The starting design is a 116-residue nanobody (VHH) modelled against a Mor transcription activator domain-containing protein from Bacteroidales. It sits on a mostly helical surface, which it meets with all three CDRs and part of its framework. The target sequence may represent one domain of the protein.

Target sequence: MKVHEILAFNKELLEKLYSAGLNTSDFLHVDLYNEYARLKRDGLKKAYIVSFLSDQYSMSERKVYQVISKMERSV

Starting nanobody sequence: EVQLVESGGGQVETGGSLRLSCQASGSIDSIRFMAWFRQRPGKEREFVATIYTASGRTTYGSSVKGRFTISRDNAKSTVYLQMNSLKPEDTAVYYCYASQRYDSSWGQGTQVTVSS

Backbone model:
């Protein structure tokens, strides 16, 4: 598939992401966020969850907090 | 896809010890960590201890640190909670918990009662 084809197929979605200030690369953090949300719902404290996700996803704890904050933004 | 069965609960005097066991079955290779939670009478469920599957690292809730030890067998199918220096405030239903990447599982619980 050529670049112009994939961009054209997804144009409406890409326009919405652009207007919301999101990068397409943000999808790389959806699994991390979903795991965070599930663990929080199960009753683990945020600090424990962040430490675990930092190890599992090879990210600093600061980066994990930033990812969570961004994923919780309303658009 | 993971089933958890706790055992080892019971009644013990203040200062005593108990060892809880949690046997996991099903898709156990996909478990990322196992943990113990407890629910004290009239309280919400609270975190007790965690053991990470890959690293074996452990963490503890502040109220049990130094008294409780979480461990696991070589086959990684059974997790233990060694509870020493038990106090009446440790009286609770203790739940085993397992986390996979997309799912979590809970045991049915085992009662621990610490008499004064």
């Amino acid at each position: 598939m050529k670049v112009h084809e994939i961009l054209a197929f997804n144009k409406e979605l890409l326009e919405k992401l652009y207007s919301a200030g999101l990068n397409t690369s943000d999808f790389l953090h959806v699994d991390l966020y979903n795991e965070y949300a599930r663990l929080k719902r199960d009753g683990l404290k945020k600090a424990y969850i962040v430490s675990f996700l930092s190890d599992q996803y090879s990210m600093s704890e600061r980066k994990v907090y930033q990812v969570i904050s961004k994923m919780e933004r309303s658009v | 896809e993971v089933q958890l069965v706790e055992s080892g609960g019971g009644q013990v005097e203040t200062g005593g010890s108990l060892r809880l066991s949690c046997q996991a079955s099903g898709s156990i290779d996909s478990i990322r960590f196992m943990a113990w939670f407890r629910q004290r009478p009239g309280k919400e469920r609270e975190f007790v201890a965690t053991i990470y599957t890959a690293s074996g690292r452990t963490t503890y809730g502040s109220s049990v640190k130094g008294r409780f030890t979480i461990s696991r067998d070589n086959a990684k199918s059974t997790v233990y909670l060694q509870m020493n220096s038990l106090k009446p405030e440790d009286t609770a239903v203790y739940y085993c918990y397992a986390s996979q990447r997309y799912d979590s599982s809970w045991g049915q619980g085992t009662q621990v009662t610490v008499s004064s």

Numbering is sequential along each chain and follows no antibody scheme. CDR1 lies against the target's E35, L39, L44, F52 and Q56, while CDR2 reaches its F52 and D55. CDR3 runs along the target's D31, R38 and D42, and the binder's framework residues F37 and W106 rest on target L44 and D42, respectively.

All structures and effects on binding described here are computed predictions, and none has been measured. Each design is made from the best one so far, called the baseline, and compared with it.

The first design carries F33R in CDR1, where phenylalanine packs against the target's L39, L44 and F52. In short, the prediction is weaker binding, and the starting design remains the baseline. The variant has no reliable modelled pose. A charged side chain is probably a poor match for this hydrophobic patch.

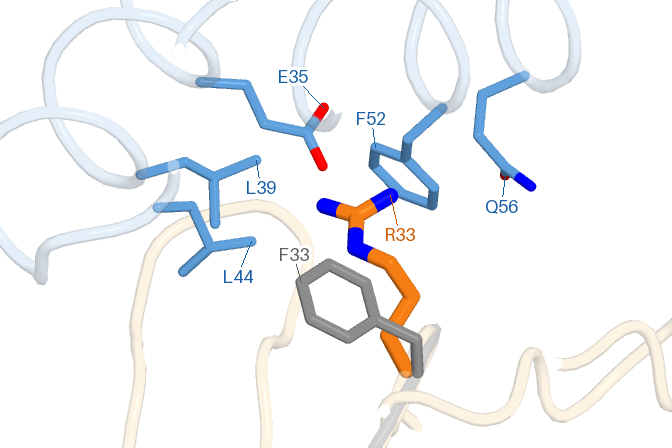
F33R laid onto the earlier design's pose near target E35, L39, L44, F52 and Q56, with the old side chain gray, the new one orange and target residues blue. The close-ups each come from a single predicted structure, whose polar contacts are dashed; the text counts only contacts that most of the models share.

The next design combines R32L in CDR1 with R57K in CDR2. R32 forms a salt bridge with target E35 and lies against target F52 and Q56, while R57 pairs with target D55. The change seems to do nothing to predicted binding and is not kept. L32 retains only the contact with target F52, and K57 just grazes target S51. The binder's R101 gains a salt bridge to target E35 and a hydrogen bond to target Y57, which may offset the losses.

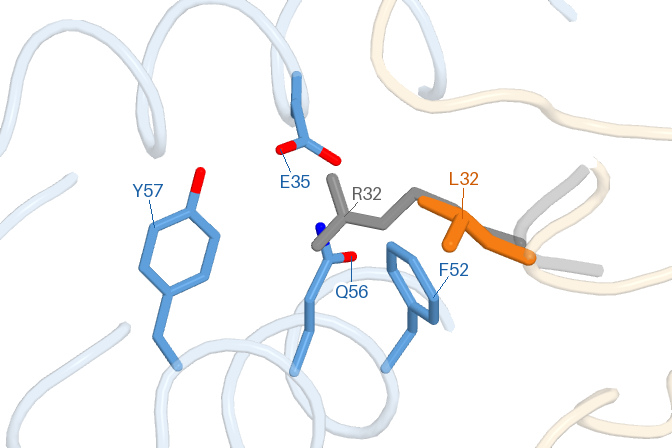
R32L with target E35, F52, Q56 and Y57.

T59D replaces a CDR2 threonine that has no consistent contact with the target. Relative to the baseline, it raises predicted affinity, and this design becomes the new baseline. Both D59 and the binder's F33 now pack against target Y48, so the gain plausibly comes from drawing that ring into the interface.

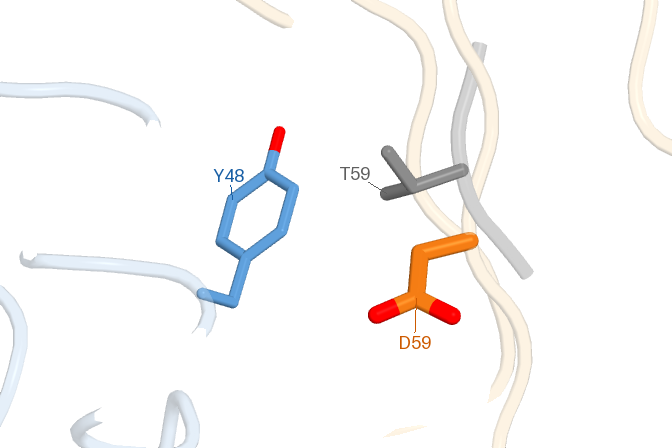
T59D with target Y48.

Y52D alters a CDR2 tyrosine that packs against target Y48 and F52 and hydrogen-bonds to the latter's backbone. Built from the baseline, this variant is predicted to be the stronger binder and is carried forward. D52 hydrogen-bonds to target Y48, and framework F47 gains contact with target L44, although D59 loses its packing on target Y48. The new carboxylate lies near the like charge of target D55, so the benefit may come from a smaller side chain letting the binder settle differently.

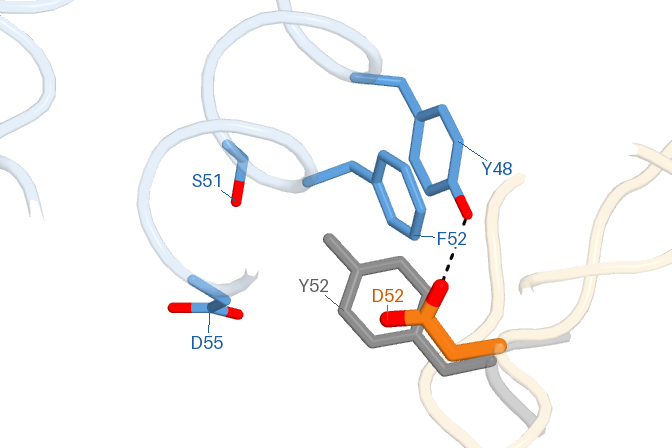
Y52D with target Y48, S51, F52 and D55.

D103Q changes a CDR3 residue whose backbone hydrogen-bonds to target R38. With this mutation, the binder is expected to track the baseline closely, and D103 is retained. Glutamine makes the same bond, as suits a contact that does not involve the side chain.

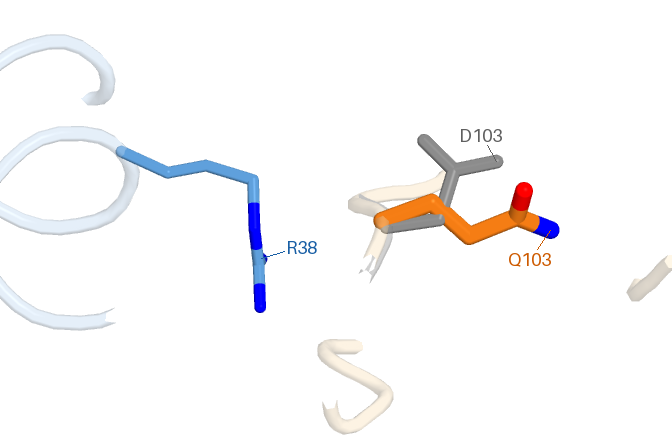
D103Q with target R38.

F33I and R101H are made together. F33 packs against target L39, L44, Y48 and F52, while R101 in CDR3 has a salt bridge to target D31 and a backbone hydrogen bond to target R38. In brief, the model suggests better binding, and both mutations enter the baseline. I33 keeps the hydrophobic contacts except that with target Y48. H101 keeps the backbone bond and exchanges the salt bridge for a hydrogen bond to target E35. The binder's D52 now bonds to target Y48 through its backbone instead of its side chain, and R57 gains a backbone bond and packing there. Isoleucine may leave CDR2 more room, but neither mutation can be credited alone.

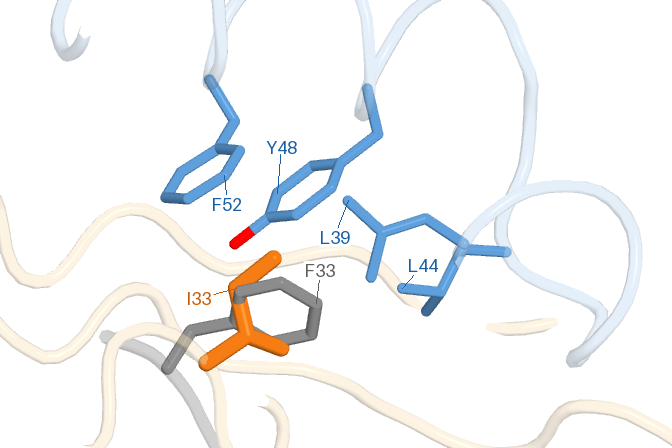
F33I with target L39, L44, Y48 and F52.

D103W returns to the CDR3 residue that meets target R38 through its backbone. The change appears to leave predicted binding where it was and is not adopted. That bond persists, the binder's Y102 gains a similar one, and H101 loses its bond to target E35. Tolerance of both glutamine and tryptophan suggests that this side chain matters little.

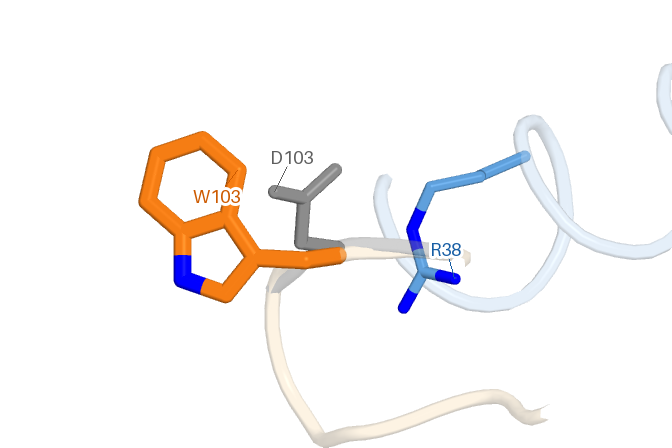
D103W with target R38.

I33W replaces the isoleucine that rests on target L39, L44 and F52. Against the baseline, it sharply lowers predicted affinity, so I33 stays. The model finds no dependable pose. Tryptophan is hydrophobic but probably too large for a space that accepts isoleucine or phenylalanine.

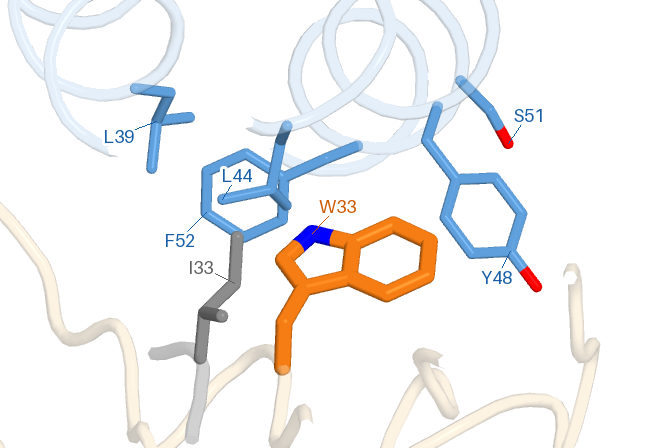
I33W with target L39, L44, Y48, S51 and F52.

D52N removes the charge from a binder residue that lies near target D55, packs on target F52 and bonds through its backbone to target Y48. The variant is predicted to be neither stronger nor weaker than the baseline and is set aside. N52 keeps only the backbone bond. Elsewhere, the binder's R32 and H101 lose hydrogen bonds to target Q56 and E35, and R57 stops packing on target Y48. Relief of repulsion may balance these losses, and the negative charge appears unnecessary.

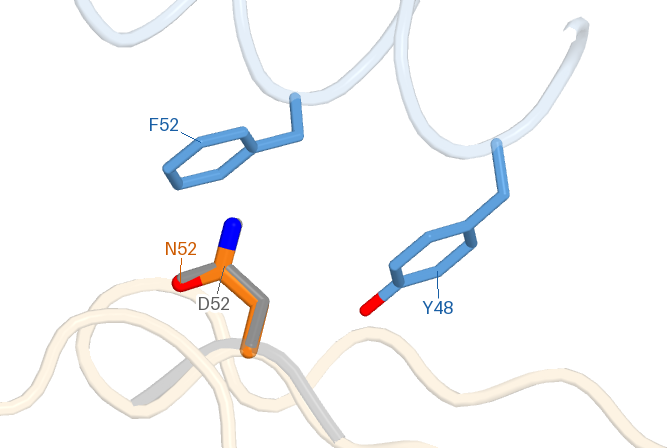
D52N with target Y48 and F52.

I33E places a carboxylate where isoleucine contacts target L39, L44 and F52. With it, the binder is expected to fall far short of the baseline, which is unchanged. E33 hydrogen-bonds to target Y48 and still touches target F52, but leaves both leucines. The binder's R57, D59 and S99 also lose contacts with target Y48, K45 and R38, respectively. Together with F33R, this suggests that the patch disfavors either charge.

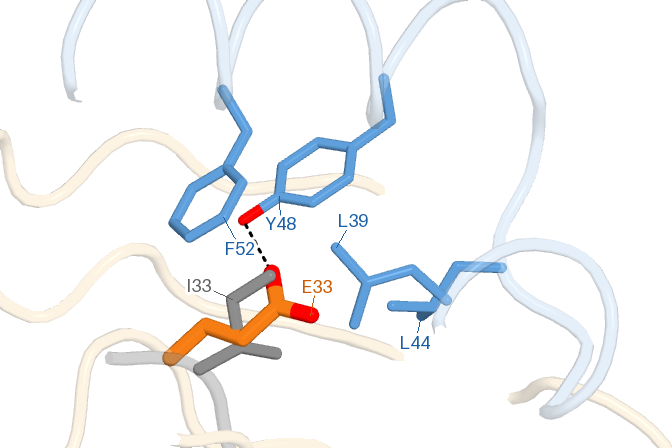
I33E with target L39, L44, Y48 and F52.

The following design pairs D59S with Q100P. In the current baseline, D59 packs against target K45 and Y48 and forms a salt bridge with that lysine, while the backbone of Q100 in CDR3 bonds to target R38. The likely result, as modelled, is worse binding, and neither mutation is kept. S59 touches only target Y48, and P100 preserves the backbone bond. The binder's R32 leaves target E35 and Q56 for D55. Losing the lysine salt bridge is a plausible cause, though proline may also constrain CDR3.

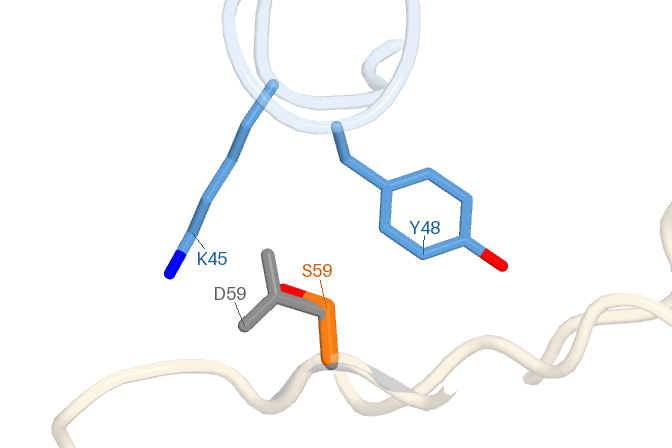
D59S with target K45 and Y48.

R57A shortens a CDR2 arginine that pairs with target D55, hydrogen-bonds to target S51, and meets target Y48 through packing and a backbone bond. The change seems to have no real effect on predicted binding, and R57 remains. Alanine keeps only the backbone bond, and the binder's R32 loses its hydrogen bond to target Q56. Despite its contacts, the side chain of R57 apparently contributes little overall.

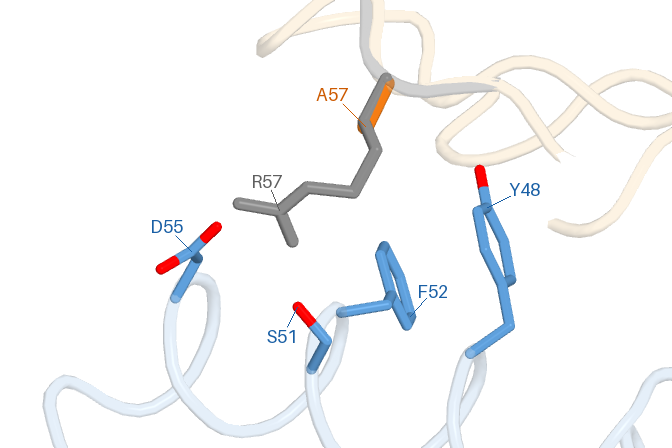
R57A with target Y48, S51, F52 and D55.

R32Y replaces the CDR1 arginine that pairs with target E35, packs on target F52 and Q56, and hydrogen-bonds to that glutamine. Compared with the baseline, it lowers predicted affinity and is dropped. Y32 hydrogen-bonds to target E35 and R38 and packs on target E35 and F52, while H101 also gains packing on that glutamate. The contacts do not clearly explain the decline, since R32L also removed the salt bridge and was tolerated alongside R57K in the starting design.

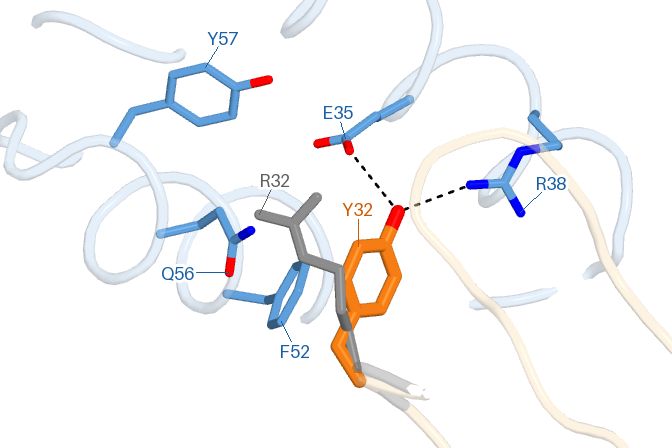
R32Y with target E35, R38, F52, Q56 and Y57.

S99N and Y102R both alter CDR3, where S99 hydrogen-bonds to target R38 and Y102 to target D31. This variant is predicted to be the weaker binder, so the baseline stands. N99 bonds to target E35 and R38 and touches target L39. R102 gains a salt bridge to target D31 and a backbone bond to target R38. However, the binder's R32 shifts from target E35 and Q56 to D55, and D52 loses contact with target F52. The new contacts may come at the expense of the neighboring loops, but the two mutations' effects cannot be separated.

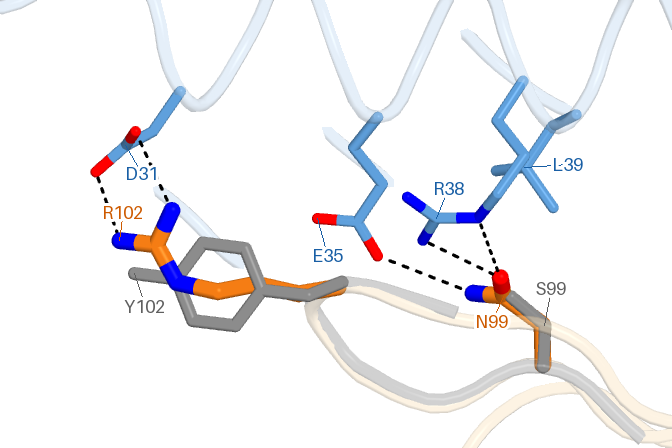
S99N and Y102R with target D31, E35, R38 and L39.

D52F is combined with D103Q. The binder's D52 lies by target F52 and D55 and bonds through its backbone to target Y48, while the backbone of D103 bonds to target R38. With both mutations, the binder is expected to underperform the baseline, and neither is retained. Both backbone bonds survive, and the new phenylalanine packs against target F52, D55 and Q56. The binder's R32, R57 and H101 lose the same contacts as with D52N, so those losses alone do not explain the result. Because D103Q was neutral in an earlier baseline, the ring is the likelier cause, consistent with the gain from Y52D.

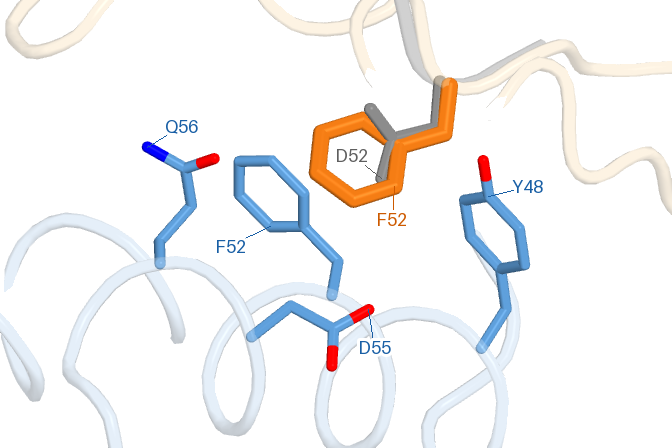
D52F with target Y48, F52, D55 and Q56.

T50G in CDR2 is made with Y97K in CDR3. T50 packs against target L44 and Y48, while Y97 packs against target D42 and L44 and hydrogen-bonds to that aspartate. The prediction, put briefly, is much worse binding, and the baseline is kept. No trustworthy pose emerges. Both mutations remove side chains that cover target L44, and either or both could be responsible.

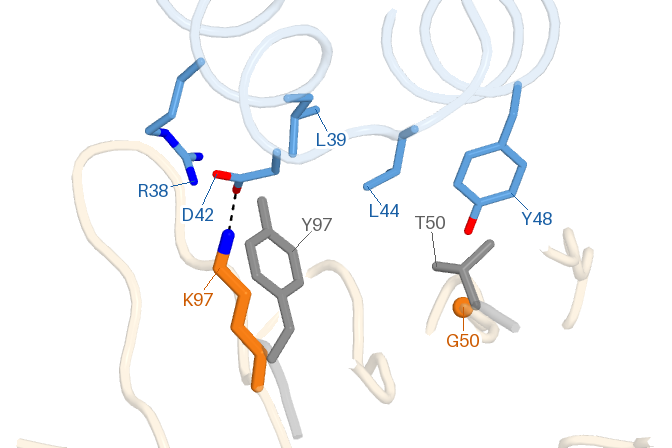
T50G and Y97K with target R38, L39, D42, L44 and Y48.

Y97R alone replaces the tyrosine that spans target D42 and L44. The change seems to hurt predicted binding severely and is not carried forward. R97 packs against target D42 and forms a salt bridge with it, but no longer reaches target L44. The binder's I33 trades target L39 for Y48, R32 moves from target E35 and Q56 to D55, and H101 gains contact with target Y57. A charge pair apparently cannot replace a ring that offers both hydrophobic cover and a hydrogen bond.

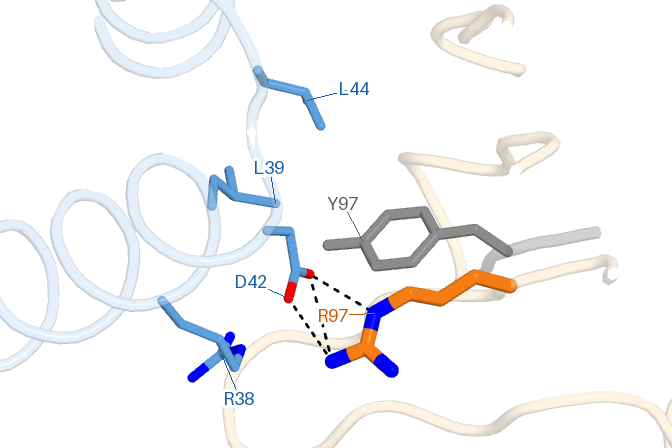
Y97R with target R38, L39, D42 and L44.

The best design overall carries F33I, Y52D, T59D and R101H. It is predicted to bind far better than the starting design, with moderate confidence in the modelled interface.

Final nanobody sequence: EVQLVESGGGQVETGGSLRLSCQASGSIDSIRIMAWFRQRPGKEREFVATIDTASGRTDYGSSVKGRFTISRDNAKSTVYLQMNSLKPEDTAVYYCYASQHYDSSWGQGTQVTVSS

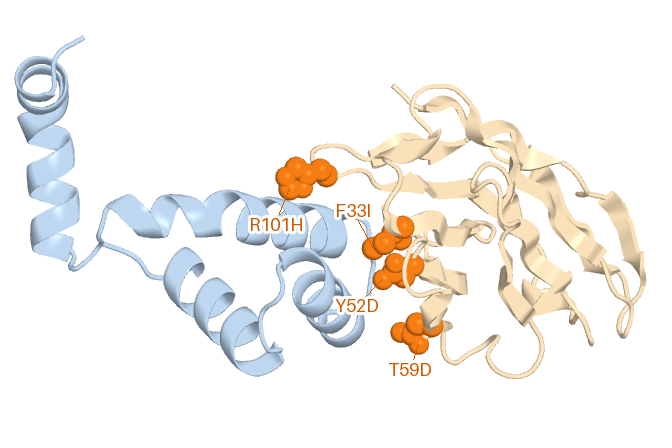
The final complex, with the target pale blue, the binder pale orange and side chains that differ from the start shown as orange spheres.

For this target, the predictions favor a binder that covers the hydrophobic patch formed by target L39, L44 and F52. Binder position 33 suits a moderately sized hydrophobic residue such as isoleucine, and position 97 suits a tyrosine that covers target L44 while bonding to target D42. The binder's F37, F47 and T50 surround the same leucine, although none is tested alone. In CDR2, the predictions favor a small polar residue at 52 and aspartate at 59, beside target K45 and Y48. CDR3 holds target R38 largely through its backbone, and binder positions 57 and 103 appear tolerant of side-chain changes. The substitutions to avoid, on these predictions, are a charge or tryptophan at binder position 33, a positive charge at 97, an aromatic ring at 52 and tyrosine at 32. Added polar contacts are not expected to make up for uncovering the target's leucines.